Editing a nanobody against a NUDIX domain-containing protein

The nanobody covers a patch of strands, loops and helical residues on its target, a NUDIX domain-containing protein. This surface combines a tryptophan and several aliphatic side chains with an arginine and a scattering of acidic groups. None of these binders has been made or tested, so all structures and outcomes are computed predictions.

Target sequence: MNTRVQTRVSAYAVAVEDGQLLLARLSDASPVFTPGLWHLPGGGIDPGEQPVEALARELREETGLELVAARLLDARTYAVQRHGIDWNLTALFYAVDLKAGAPVVVETDGSTDAAVWIPLADLDDSLLSPAAADALRLLAPSP

Starting nanobody: EVQLVESGGGVVQPGGSLRLSCVASRIVPNIDTAAWYRQTPGNQRDWLATISKSGVRIYADSVKGRFTVSRDNAKNTVYLQMNSLRPEDTALYYCRDDKNGYWGQGTLVTVSS

Modelled complex:
């Protein structure tokens, strides 16, 4: 029917250090996924950016951390309805290496209200955005 | 219609302790994943801790080791135990039911001599 559909391509960081995954808690300003869920650092690719450039920018804004290296792991799509918009999101998942440091949310009034290293053993799907849940499954050993 | 009520705030000396409670109204769904936030005037709410329905706990670095979140599902209540309080912990403290999006009205904690 007359549904507003928005397409977005986003780059997301999968950073694992010492058995912990870097996650960003979604604020009430989140445009796509539900506030309060733990999501991957990252976001939409702006016009004129390569995906890794967007990833580096979003990592600085959401976590204060500097990207050292990135390798594409997977791509997935999500259909999400929020604020009257039907989103068709393509998520590019990158394994990343980051410069050492404690994560700090740098942006103000943004979509992230916390950035934290969380032990993989402490995570379950009920805490995670759909994209973060898929990333956790990508990290699980294959049968 | 009030869905969540925080209590337990008050005035305490540095190094002291307080226990906050967050109770859901009996007419709303049981609290699922819950979080605690705090806010000082003119600033955004800062996330402090999350507790899942099954009891998984996640803390902000600023409170790790000093604050403990817990829950009593039979009472539909979430708690925040705050130890080793500092003057910078002075704030209005809120609980939130992440799944249902409900916020409480807040309880004031003041840490001063």
């Amino acid at each position: 029917m007359n549904t507003r559909v928005q397409t977005r391509v986003s780059a997301y960081a999968v950073a694992v250090e010492d058995g912990q995954l870097l996650l960003a808690r979604l604020s009430d300003a989140s445009p796509v996924f539900t506030p309060g869920l733990w999501h991957l650092p990252g976001g939409g690719i702006d016009p004129g950016e390569q995906p890794v450039e967007a990833l580096a920018r979003e990592l600085r804004e959401e976590t204060g951390l500097e990207l050292v290296a990135a390798r594409l792991l997977d791509a997935r799509t999500y259909a999400v309805q929020r604020h009257g918009i039907d989103w068709n999101l393509t998520a590019l998942f990158y394994a990343v290496d980051l410069k050492a440091g404690a994560p700090v949310v740098v942006e103000t009034d943004g979509s992230t209200d916390a950035a934290v290293w969380i032990p993989l053993a402490d995570l379950d799907d009920s805490l995670l955005s759909p994209a973060a849940a898929d990333a956790l499954r990508l990290l699980a050993p294959s049968p | 219609e009030v869905q969540l009520v925080e209590s337990g705030g008050g005035v305490v000396q540095p190094g002291g302790s307080l226990r906050l409670s967050c109770v859901a109204s009996r007419i709303v769904p049981n609290i699922d994943t819950a979080a605690w936030y705090r806010q000082t005037p003119g600033n955004q709410r800062d996330w402090l801790a999350t507790i899942s329905k099954s009891g998984v706990r996640i803390y902000a670095d600023s409170v790790k080791g000093r604050f403990t979140v817990s829950r009593d599902n039979a009472k539909n209540t979430v708690y925040l135990q705050m130890n080793s309080l500092r003057p910078e912990d002075t704030a209005l403290y809120y609980c939130r039911d992440d799944k249902n999006g409900y916020w409480g009205q807040g309880t004031l904690v003041t840490v001063s001599s």

Numbering is sequential along each chain and follows no antibody scheme. Each design edits the baseline, meaning the best design so far, initially the starting nanobody.

What happens when the binder takes A35M in CDR1 and S54I in CDR2?

Prediction: The pair underperforms badly in silico. Binder A35 only grazes target R25, as binder S54 does target D124. With larger hydrophobic side chains at both sites, the nanobody has no reliable placement, and neither edit can be blamed alone.

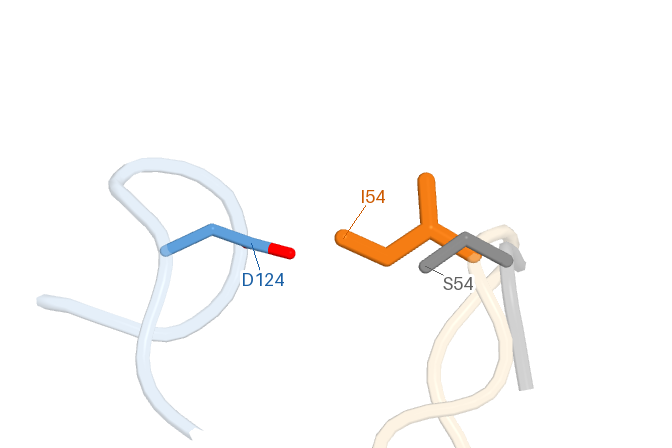
S54I near target D124, laid onto the earlier design's pose, with the old side chain gray, the new one orange and the target residue blue. Throughout, dashed lines are the polar contacts of just the one model drawn; the text follows the consensus of the predictions, so the two can differ.

How does I58L, in the binder's CDR2, fare?

Prediction: The modelled interaction gets much weaker. Binder I58 rests against target W38 and I118, whereas the leucine design finds no dependable pose. Both side chains are hydrophobic and equal in size, so the position of the branch probably matters.

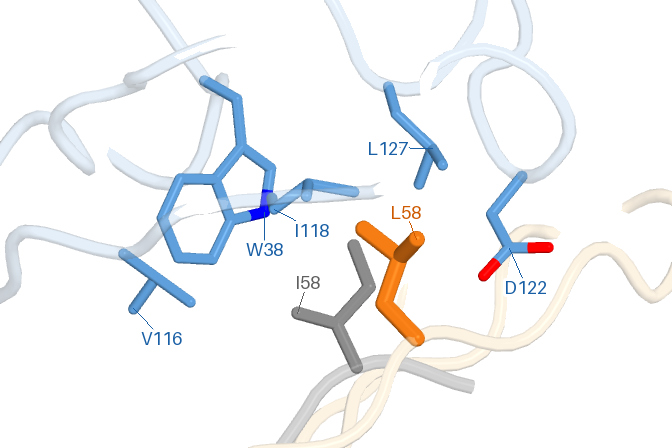
I58L with target W38, V116, I118, D122 and L127.

What does D98F do in the binder's CDR3?

Prediction: It is computed to be highly unfavorable. Binder D98 forms a salt bridge with target R25 and lies against G36. Phenylalanine replaces the negative charge with a bulky ring, which may explain why no convincing complex emerges.

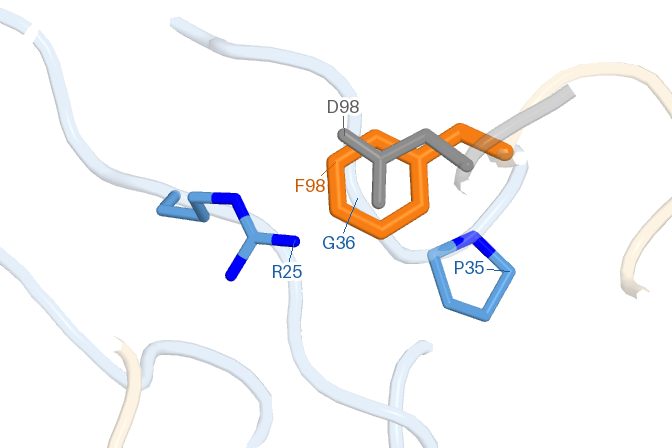
D98F beside target R25, P35 and G36.

What follows from T50M in the binder's CDR2?

Prediction: This design comes out ahead in the prediction and becomes the baseline. Binder T50 only brushes target R25, W38 and L127, while methionine settles against W38. Its longer, flexible nonpolar side chain seems to make up for binder S52 losing its packing against target L127.

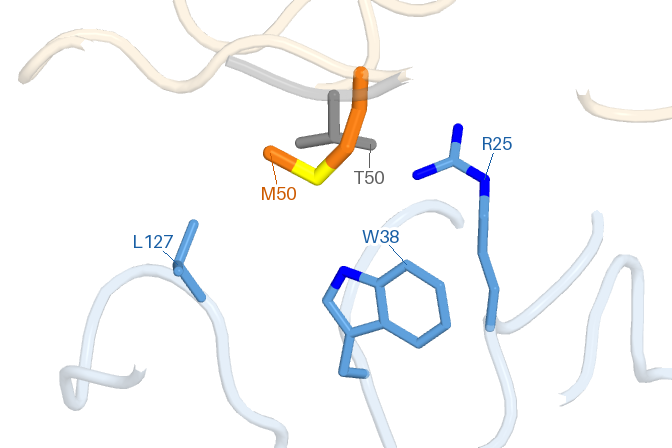
T50M with target R25, W38 and L127.

And S52E, nearby in the same loop?

Prediction: Predicted binding is far weaker. Binder S52 now only skims target L127, and the glutamate design cannot be placed with confidence. A negative charge may be unwelcome near that leucine and the target's acidic D124.

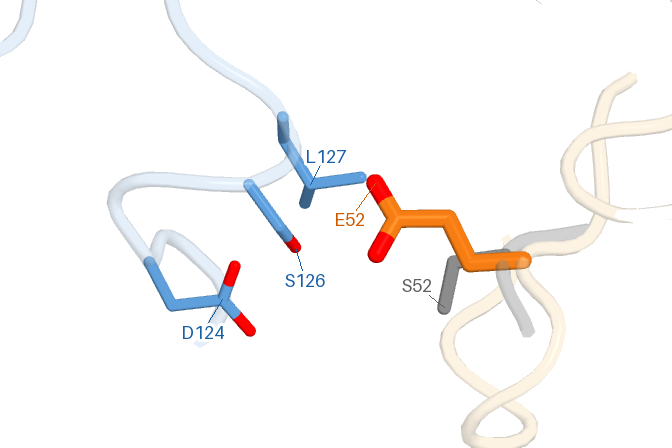
S52E laid onto the earlier design's pose, near target D124, S126 and L127.

What if the binder takes S52F and D98W together?

Prediction: The design falls far behind in silico, with no trustworthy pose. Binder S52 has little contact to lose, but tryptophan at 98 cannot keep the salt bridge to target R25. That echoes D98F, although S52F may also contribute.

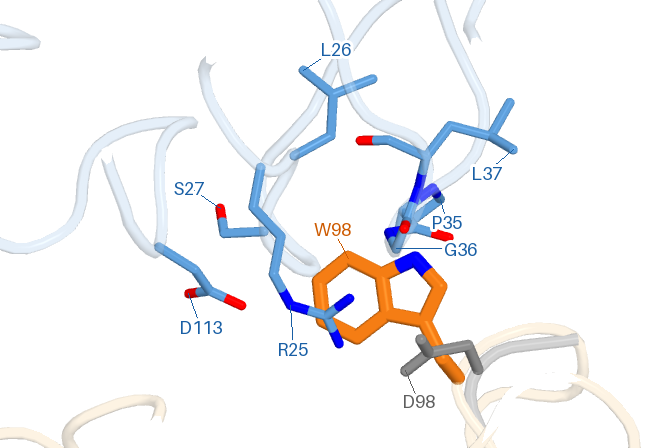
D98W laid onto the earlier design's pose, with target residues including R25, G36 and D113.

How does the binder respond to I58W?

Prediction: Modelled binding is much weaker. Isoleucine's fit against target W38 and I118 gives way to an uncertain placement. Taken with I58L, this suggests that the site needs a particular shape as well as hydrophobicity.

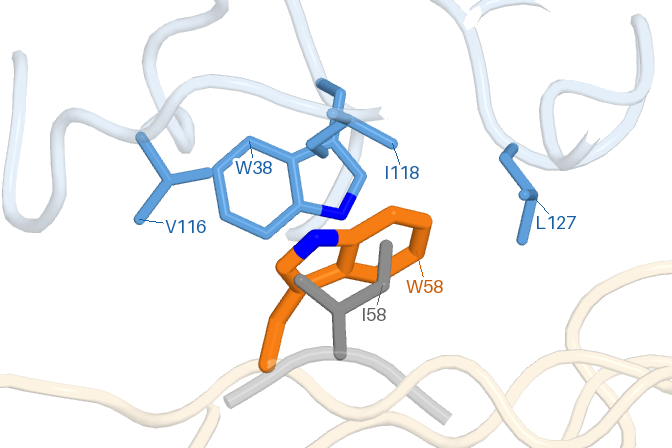
I58W among target W38, V116, I118 and L127.

What is the effect of S54K in the binder's CDR2?

Prediction: It outperforms the baseline in silico and is carried forward with T50M. Serine and lysine both make only marginal contact with target D124, so the contacts do not explain the gain. Longer-range attraction between opposite charges is one possibility.

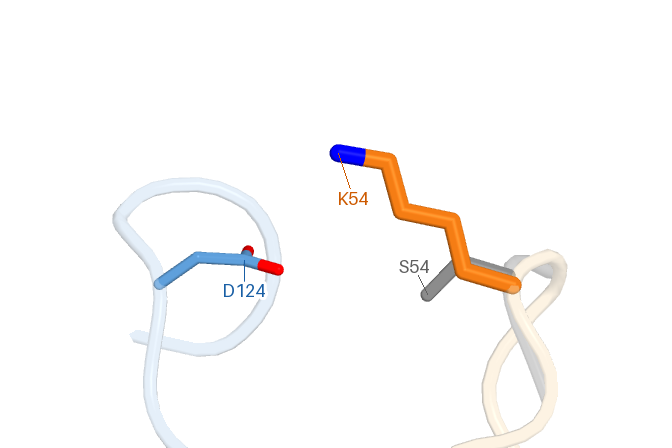
S54K near target D124.

Where do the binder edits K54H and D98T lead?

Prediction: Together they are computed to be strongly unfavorable, and no clear pose results. Histidine largely gives up the positive charge near target D124, and threonine cannot form aspartate's salt bridge with target R25. Either loss could matter.

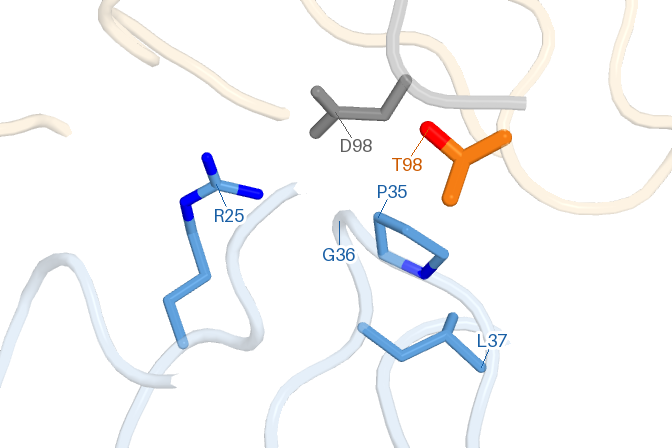
D98T with target R25, P35, G36 and L37.

What about N30R in the binder's CDR1?

Prediction: Predicted binding is essentially unchanged, and the baseline keeps N30. Neither asparagine nor arginine makes lasting contact with the target, so the added charge apparently has no partner.

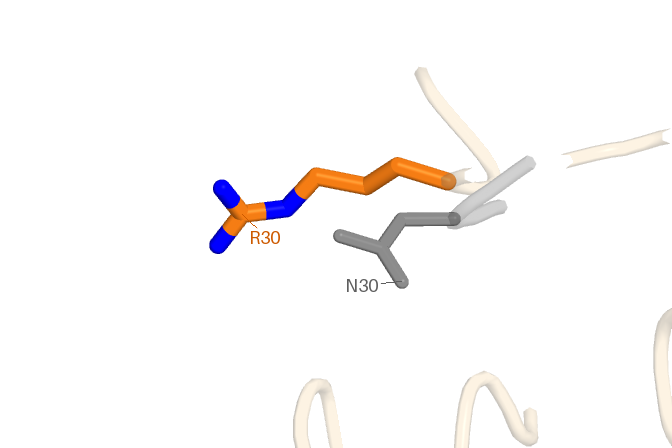
N30R, with no target residue close enough to draw.

What comes of R96P in the binder's CDR3?

Prediction: The modelled interaction gets weaker. Binder R96 forms a salt bridge with target D28, despite lying near the like-charged target R25, while proline holds no steady contact. Hydrogen bonds from binder Y37 to target R25 and binder W103 to target D28 also vanish, as does the packing of binder D98 against target G36. Proline may therefore disturb the local backbone too.

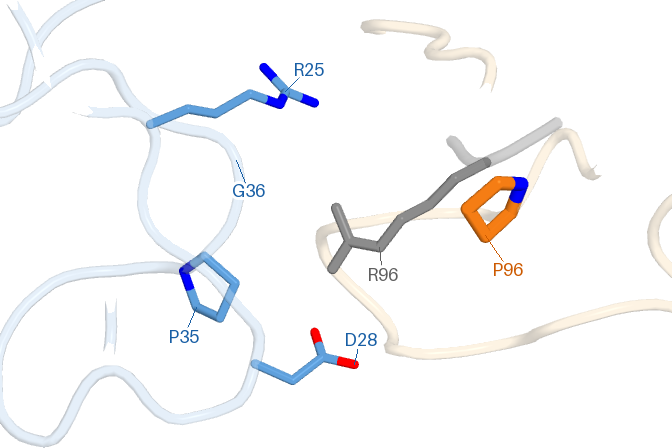
R96P near target R25, D28, P35 and G36.

How do I31L and T33N, both in the binder's CDR1, play out?

Prediction: The pair is computed to be favorable, and both join the baseline. Binder position 31 makes no stable contact before or after. Binder T33 grazes target L127, and N33 grazes both S126 and L127. Meanwhile binder M50 shifts its packing from target W38 to L127. This rearrangement may help, but neither edit can be credited separately.

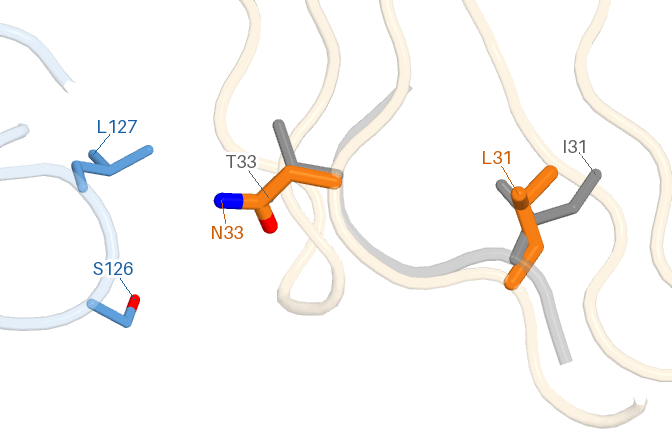
T33N and I31L with target S126 and L127.

What happens with I58G and Y59L in the binder's CDR2?

Prediction: This design underperforms by a wide margin in silico. Glycine loses isoleucine's packing against target W38 and I118, while binder position 59 stays at the fringe of target V116. Binder M50 regains contact with target W38, evidently without compensating. The lost isoleucine is the likelier cause, though it is not isolated here.

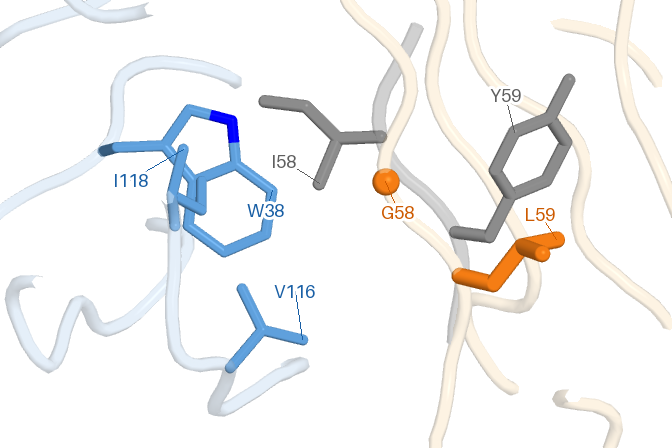
I58G and Y59L with target W38, V116 and I118.

How does the binder fare with D98E?

Prediction: Predicted binding is much weaker. Glutamate retains the salt bridge to target R25 but no longer lies against G36. Binder Y37 loses its packing against target D113, and binder Q44 and W103 lose hydrogen bonds to the target's D109 backbone and D28, respectively. One extra methylene seems enough to nudge the framework out of position.

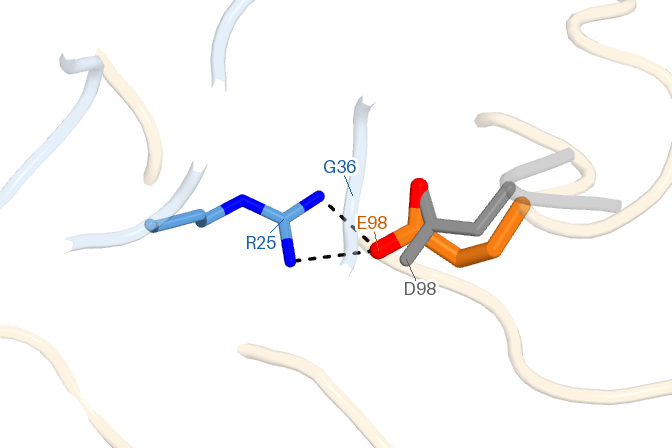
D98E beside target R25 and G36.

What do V56H in the binder's CDR2 and D98Q in its CDR3 do together?

Prediction: They come out far behind in the prediction and are not kept. Binder V56 sits against target D122 and L127; histidine keeps the D122 contact and hydrogen-bonds to its backbone, but loses L127. Glutamine trades the salt bridge with target R25 for a hydrogen bond and loses G36. Binder Y37 also lets go of target D113, and binder Q44 switches its hydrogen bond from the backbone of target D109 to the side chain. The other designs edited at 98 cast suspicion on D98Q, without clearing V56H.

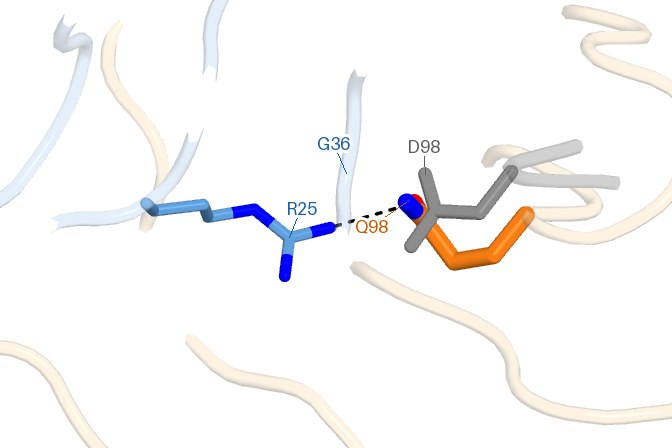
D98Q beside target R25 and G36.

The best design overall carries I31L, T33N, T50M and S54K. Its predicted binding is far stronger than the starting nanobody's, and its interface is modelled with confidence.

Final nanobody: EVQLVESGGGVVQPGGSLRLSCVASRIVPNLDNAAWYRQTPGNQRDWLAMISKKGVRIYADSVKGRFTVSRDNAKNTVYLQMNSLRPEDTALYYCRDDKNGYWGQGTLVTVSS

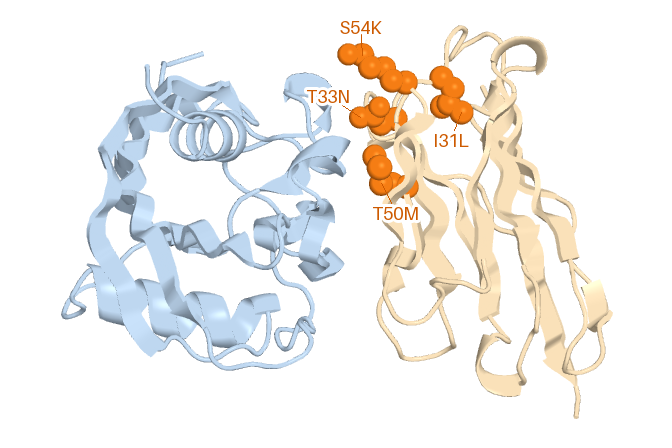
The whole final complex, with the target pale blue, the binder pale orange and side chains that differ from the start as orange spheres.

Against this target, the predictions favor a closely fitted polar network. Binder position 98 needs a short acidic side chain, aspartate, facing target R25, while binder R96 and W103 engage target D28. In the framework, binder Y37 hydrogen-bonds to target R25 and D113, binder Q44 meets target T108 and D109, and binder W47 covers target R25, W38, A114 and V116, although no design edits these framework residues.

On the hydrophobic patch, the predictions favor binder I58 against target W38 and I118, and flexible M50 alongside V56 at target L127. At the rim, they favor binder K54 near target D124, and binder L31 and N33 as a pair. They argue against lengthening or neutralizing binder D98, reshaping I58, or placing glutamate at 52 or proline at 96. Even edits as conservative as I58L and D98E carry a large predicted cost.